How can a small protein grip a surface that offers mostly short hydrophobic side chains and exposed backbone? This site on a DUF6197 family protein from Streptomyces combines an alanine-rich helix bearing a phenylalanine with a loop bearing isoleucine and proline, and charged residues line its rim. A binder has to cover the nonpolar patch without leaving buried polar groups unpaired.

Target sequence: MNHTPQVLRDAASLINEHGLYTGEQFVGPDGSYDLVAAIYQAGARILPGAFRTDAAAAIAFIKGCKRAMDAIRAFYTTLQAAYPEAHDDDEVIDTVSVWAEKGDWGPDQQPPTTSEIIGRLLRAAEALETQDSTTLAA

Starting minibinder, 63 residues: NSSFFYEAFSEKWAKMYEELVEEYGLDEEQEEELMTQFELFVEDGATNVTKEDLEAFLYQIKN

A model of the two together, with the target as the first chain:
Amino acid sequence: MNHTPQVLRDAASLINEHGLYTGEQFVGPDGSYDLVAAIYQAGARILPGAFRTDAAAAIAFIKGCKRAMDAIRAFYTTLQAAYPEAHDDDEVIDTVSVWAEKGDWGPDQQPPTTSEIIGRLLRAAEALETQDSTTLAA
Amino acid sequence: NSSFFYEAFSEKWAKMYEELVEEYGLDEEQEEELMTQFELFVEDGATNVTKEDLEAFLYQIKN
């Protein structure tokens, strides 16, 4: 079963409910979520305490969850035109995190709003479902 | 030389792995998933993974 569209939608719901966090760890003191942490929790359905305390462990958790990592890769594909090519999952995660903090790569970077991040998650989910329908019709 | 430190680190992970397998009665597939996760912790240089963090991971692979 393809979980990716639902993971992206659930991540959008988490960010809408709890807010976006772009600070040093993956969860803010007010319970807000970094974008990749929201996707991880949506995919894994739980959030280890390491997301507050140990970024290396959090990244290892993300890479070890197929549902989360697939959704992060899908989100990453919407950013590829605006970023240098990622060569592995660490760079994919980093690109998504940096985009959420700073926006499109370039001299006039502007951080996305929370609404833009939510909208992109939802559009990525919809695009995947549209691709599946088109593939079946061919 | 750093080989002593890597060996001690591996022994710590091996002990925690064995304890979790026994305590939670993991089957062969779950054991492989836990070992793969430990390999990622080592690769990424994680140092502060707690038993509670690993219990969250075990919940994930069981559900």

The binder meets the site through its second and third helices and the loop between them. Every structure and every effect on binding described here is computed, not measured. Each mutant is made from, and compared with, the best design so far, called the working design.

Binder D53, in helix 3, rests against target P48, A50 and F61 and hydrogen-bonds to the backbone of G49 and A50. Would you expect D53F to loosen this binder's hold on the target?

Prediction: Yes, it loosens greatly, and no reliable binding arrangement emerges. Phenylalanine cannot take over aspartate's backbone hydrogen bonds, and its ring may also crowd the target.

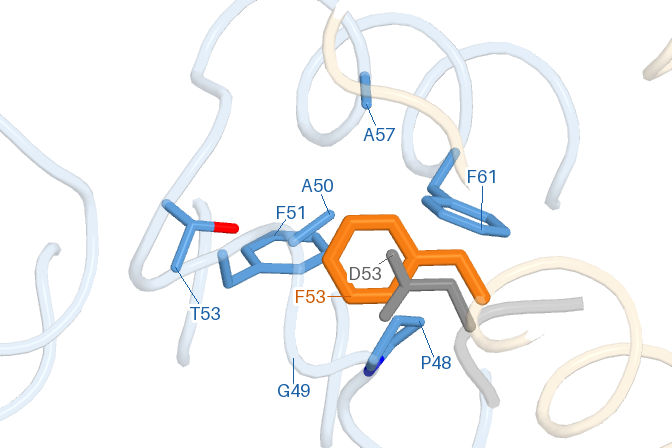
D53F overlaid on the earlier pose, with the old side chain gray, the new one orange, and target residues including P48, G49, A50 and F61 blue. Each close-up shows one of several predicted models, with close polar atoms joined by dashes; the description keeps to bonds found in a majority of the models.

Binder V21, in helix 1, has no lasting target contact, while Q60, in helix 3, hydrogen-bonds to target Y40 and touches A44 and C65. Is the V21S/Q60R mutant worse at binding than the working design?

Prediction: No, it is far better, and both replacements are carried forward. Arginine keeps glutamine's contacts and adds a hydrogen bond to the backbone of target G64, while binder N63 gains a backbone hydrogen bond to target R45. Arginine's longer reach is a plausible cause, although its effect cannot be separated from that of V21S.

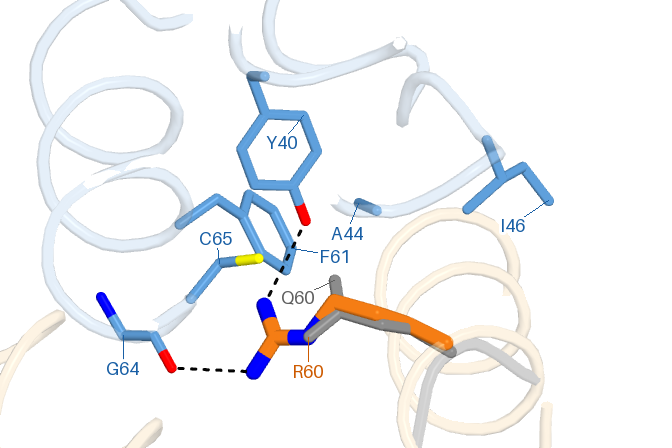
Q60R with target Y40, A44, G64 and C65.

Binder F41, in helix 2, covers target A57, A60 and F61, while binder F57, in helix 3, only grazes target F61. Is F41L/F57L a gain, a loss, or neutral for binding?

Prediction: A gain, and this becomes the working design. Binder L41 keeps the same partners and L57 settles against target F61, although binder D44 loses its hydrogen bond to the backbone of target A60. The leucines may fit around the target's ring more comfortably than phenylalanines do, but neither is tested alone.

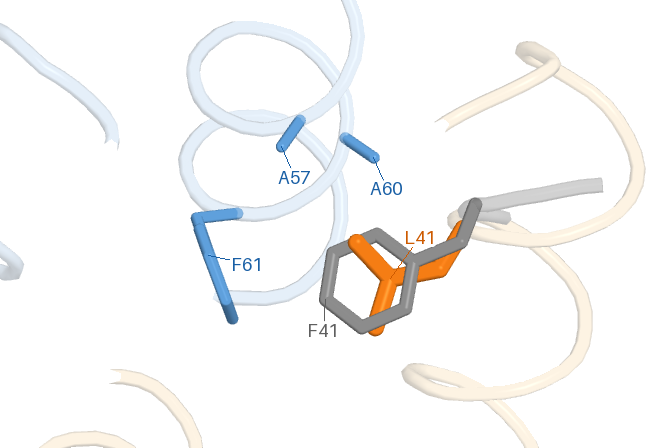
F41L with target A57, A60 and F61.

Binder Q37, in helix 2, hydrogen-bonds to the backbone of target A60 and leans on F61. Binder A46, in the loop, touches target A57. Would you expect Q37M/A46I to loosen the hold?

Prediction: Yes, severely, with no dependable placement on the target. Methionine gives up the amide's hydrogen bond, and isoleucine may be too bulky for the loop position. Either could be responsible.

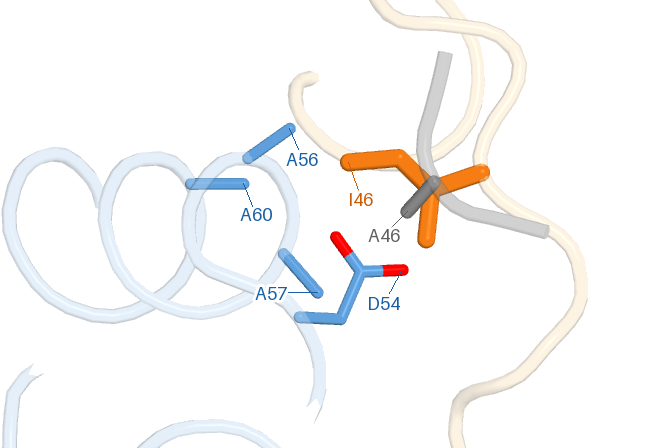
A46I with target D54, A56, A57 and A60.

Binder L40, in helix 2, lies against target A60 and K63. Binder R60 touches target A44 and C65 and now hydrogen-bonds to target Y40 and the backbone of F61 and G64. Does L40Y/R60W bind worse than the working design?

Prediction: Yes, far worse, and its position on the target is uncertain. Tryptophan cannot reproduce arginine's spread of hydrogen bonds, and the new tyrosine may crowd the target helix.

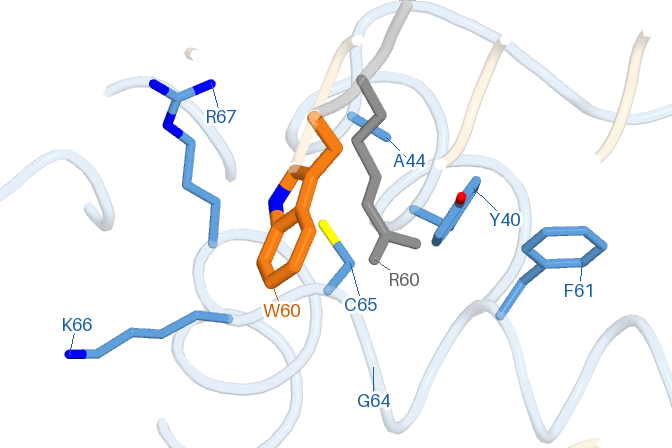
R60W with target Y40, A44, F61, G64 and C65.

Binder E33, in helix 2, just brushes target G64, and binder A56, in helix 3, nestles against target I46 and P48. Would you label E33P/A56N a gain, a loss, or neutral for binding?

Prediction: A large loss, leaving no trustworthy contacts to inspect. Proline could disrupt helix 2, while asparagine brings a larger, polar group to a nonpolar contact. Their shares of the loss are unknown.

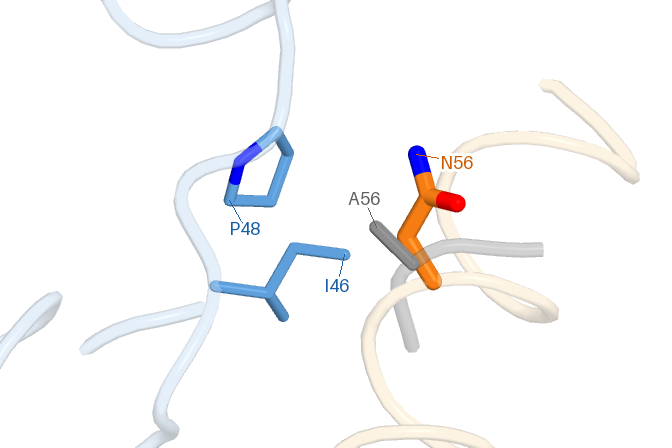
A56N overlaid on the earlier pose, beside target I46 and P48.

Binder D44, in helix 2, touches target A60 and forms a salt bridge with target K63, but also lies near the like charge of target D90. Would you expect D44N to loosen the hold?

Prediction: No, the hold is about the same, and the working design keeps D44. Asparagine still touches target A60 and hydrogen-bonds to target K63 and the backbone of target A56. These bonds, together with relief from charge repulsion, may offset the lost salt bridge.

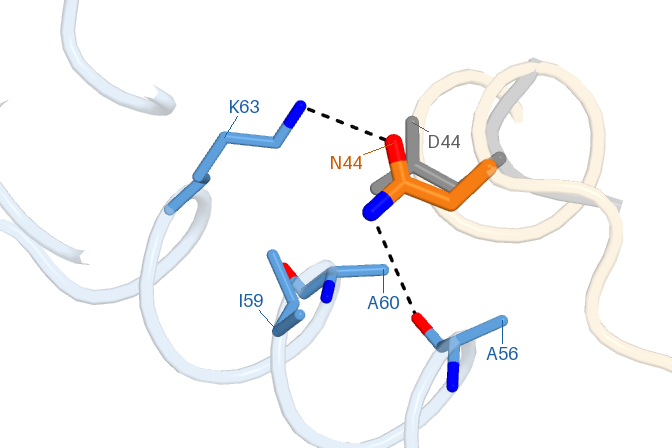
D44N with target A56, A60 and K63.

Binder V42, in helix 2, makes no persistent contact with the target. Is the V42I mutant worse at binding than the working design?

Prediction: No, they are comparable, and V42 stays. Isoleucine does not engage the target either, which probably explains why the extra carbon matters so little.

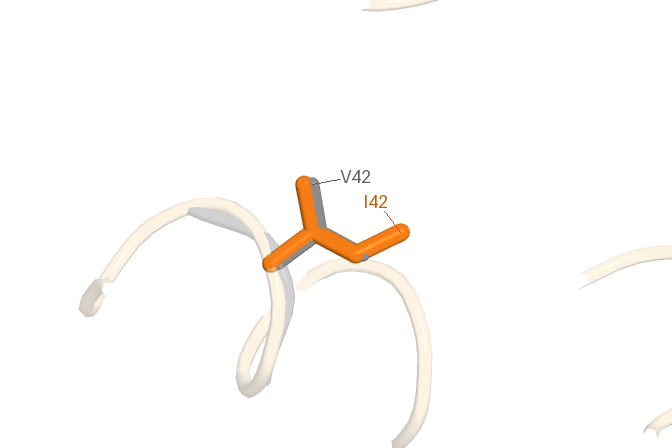
V42I, with no target residue near enough to draw.

Binder E33 skims target G64, while binder R60 hydrogen-bonds to target Y40 and the backbone of F61 and G64. Is E33I/R60K a gain, a loss, or neutral for binding?

Prediction: A large loss, with no well-defined complex. Lysine keeps the positive charge but lacks arginine's broad, flat hydrogen-bonding group. That suggests charge alone is insufficient, though E33I may also contribute.

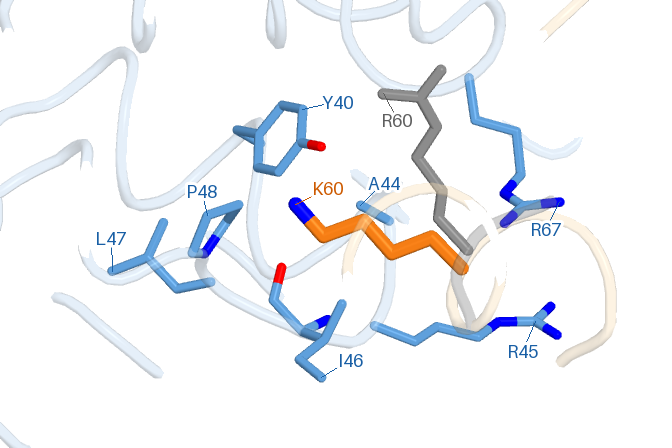
R60K overlaid on the earlier pose, near target Y40, A44, R45 and I46.

Binder L40 sits against target A60 and K63. Would you expect L40I to loosen the hold?

Prediction: No, it tightens it, and I40 enters the working design. Isoleucine touches the same target residues. Elsewhere, binder L41 loses contact with target A57, and binder N48 loses its backbone hydrogen bond to target D54. The contacts do not explain the gain, though branching nearer the backbone might give a closer fit.

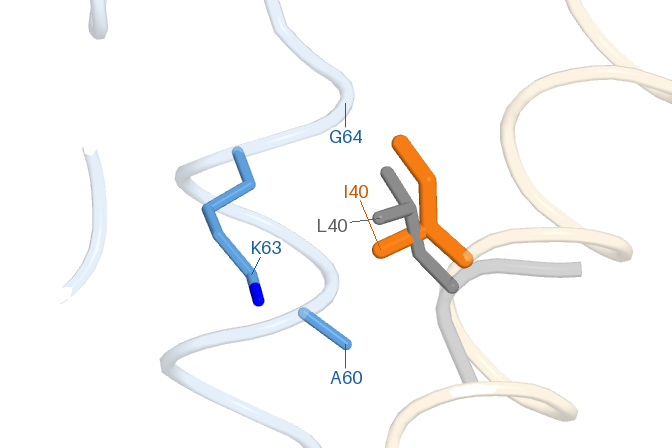
L40I with target A60, K63 and G64.

Binder D27 lies in a loop with no regular target partner, while binder A56 meets target I46 and P48. Is D27T/A56D worse at binding than the working design?

Prediction: Yes, far worse, and the binder cannot be placed with confidence. Pressing a carboxylate against nonpolar side chains is the likelier problem, although D27T is not ruled out.

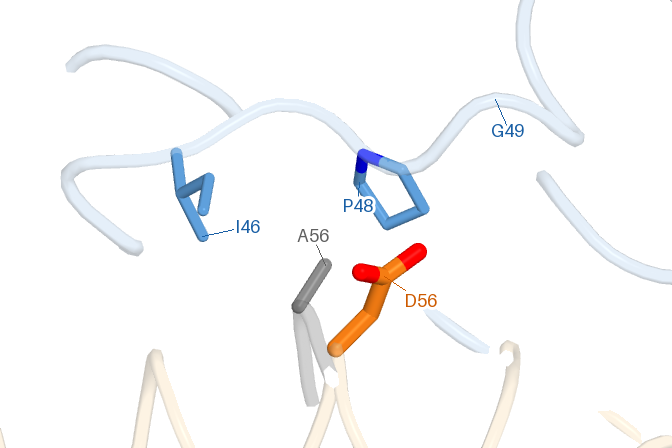
A56D overlaid on the earlier pose, beside target I46, P48 and G49.

Binder Q37 hydrogen-bonds to the backbone of target A60 and lies along F61. Would you label Q37N a gain, a loss, or neutral for binding?

Prediction: A loss. Asparagine gives up those contacts and instead touches target G64 and hydrogen-bonds to its backbone. The amide is unchanged but its stalk is a carbon shorter, so reach appears to matter here.

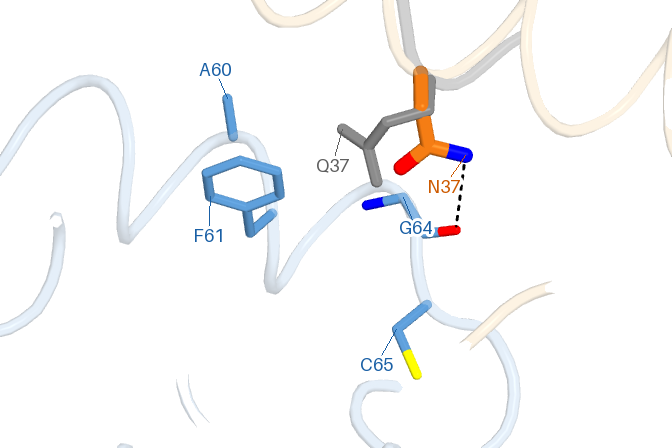
Q37N with target A60, F61 and G64.

Binder E22, in helix 1, has no sustained target contact, and binder A56 presents its methyl group to target I46 and P48. Would you expect E22K/A56D to loosen the hold?

Prediction: Yes, greatly, and no reliable complex emerges. A56D has now fared badly alongside different replacements away from the interface. This strengthens the inference that aspartate suits the spot poorly, without isolating it.

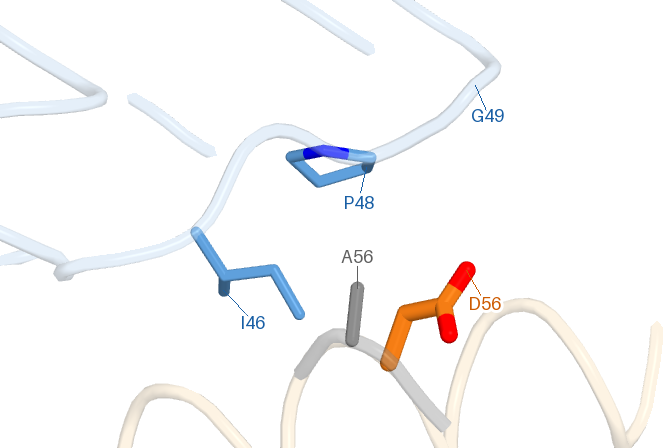
A56D superimposed on the earlier pose, with target I46, P48 and G49.

Binder A56 fits against target I46 and P48, and one helical turn away, binder R60 bonds to target Y40, F61 and G64. Does A56F/R60H bind worse than the working design?

Prediction: Yes, far worse, with its placement unresolved. Phenylalanine is nonpolar but may need more room than alanine leaves, and histidine is probably too short to span arginine's partners.

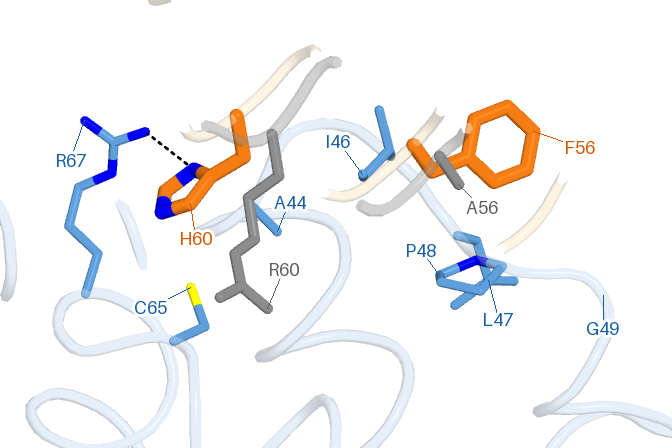
R60H and A56F with target A44, I46, P48 and C65.

In helix 3, binder L57 contacts target F61, and binder Y59 lies against target R45 and I46. Is L57M/Y59L a gain, a loss, or neutral for binding?

Prediction: A large loss, and the new contacts cannot be trusted. Both new side chains are hydrophobic, so shape may be the issue: methionine is more flexible than leucine, and leucine lacks tyrosine's broad face.

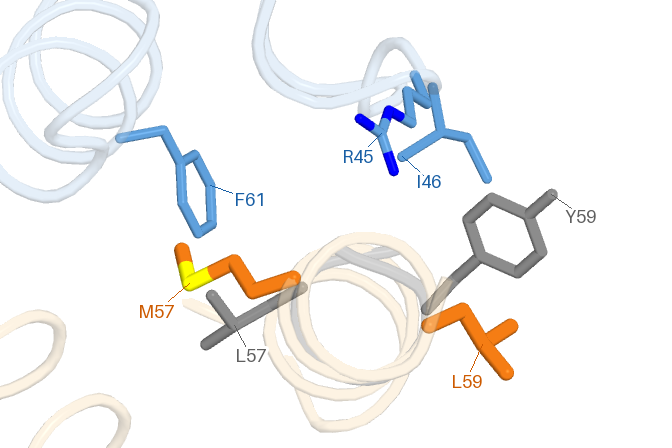
Y59L and L57M overlaid on the earlier pose, with target R45, I46 and F61.

Binder D44 pairs with target K63, and binder R60 bonds to target Y40 and the nearby backbone. Would you expect D44A/R60Q to loosen the hold?

Prediction: Yes, sharply, with no convincing bound arrangement. Alanine can make neither aspartate's salt bridge nor asparagine's hydrogen bonds. Glutamine at binder position 60 lacks arginine's backbone bonds in the starting design, so the mutant probably weakens separate polar anchors at once.

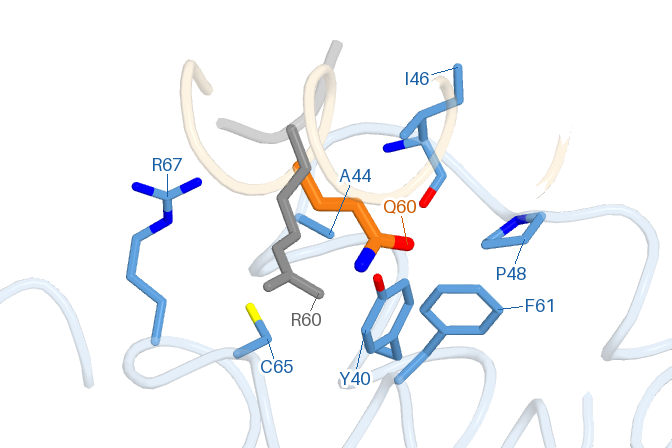
R60Q overlaid on the earlier pose, near target Y40, A44, F61 and C65.

Binder I40 and D44 both contact target A60 and K63, with D44 supplying the salt bridge. Is I40L/D44K worse at binding than the working design?

Prediction: Yes, far worse, and it has no clear position on the target. I40L alone would restore the previous working design, which has a defined interface, so D44K probably accounts for the further damage. The new lysine may be repelled by target K63, despite having target D90 nearby.

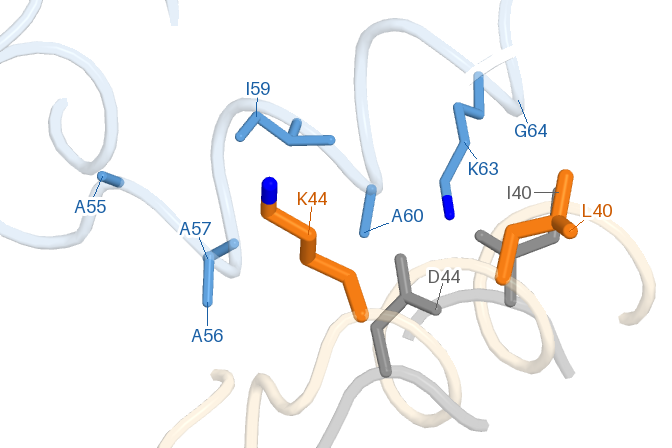
D44K and I40L overlaid on the earlier pose, with target A56, A60 and K63.

Binder D44 touches target A60 and pairs with K63, while binder R60 links target Y40 to the backbone of F61 and G64. Would you label D44G/R60K a gain, a loss, or neutral for binding?

Prediction: A large loss, without a dependable model of the complex. Glycine removes the salt bridge and may destabilize helix 2, while lysine probably cannot maintain arginine's network. Neither effect is isolated.

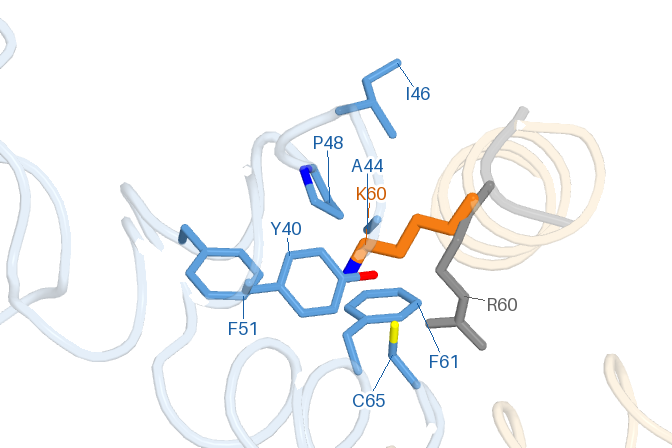
R60K overlaid on the earlier pose, with target Y40, A44, F61 and C65.

The best design overall carries V21S, L40I, F41L, F57L and Q60R. It is predicted to bind far better than the starting design, and its interface is modelled with confidence.

Final sequence: NSSFFYEAFSEKWAKMYEELSEEYGLDEEQEEELMTQFEILVEDGATNVTKEDLEALLYRIKN

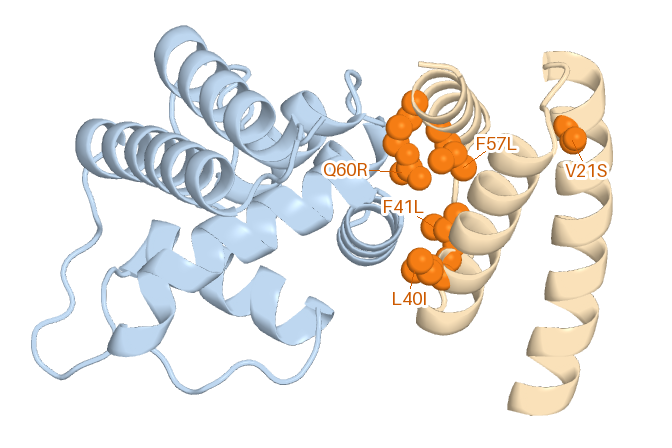
The final complex, with the target pale blue, the binder pale orange and the side chains that differ from the start as orange spheres.

The predictions favor branched aliphatic side chains over the patch around target A60 and F61: isoleucine at binder position 40 and leucines, tested together, at 41 and 57. Small residues complete the modelled fit, with binder A46 against target A57 and binder A56 against target I46 and P48, while binder Y59 covers target R45 and I46.

Around that patch, the predictions favor polar side chains that reach the target's backbone: binder Q37 to target A60, binder D53 to target G49 and A50, and binder R60 to target F61 and G64, as well as to the side chain of target Y40. Binder position 44 accepts either aspartate or asparagine as a partner for target K63.

The clearest things to avoid in the binder are phenylalanine at 53, a shorter amide at 37 and lysine at 44. Paired replacements also argue, less directly, against enlarging either alanine, removing the polar group at 44, putting proline in helix 2, or exchanging R60, even for another positive residue.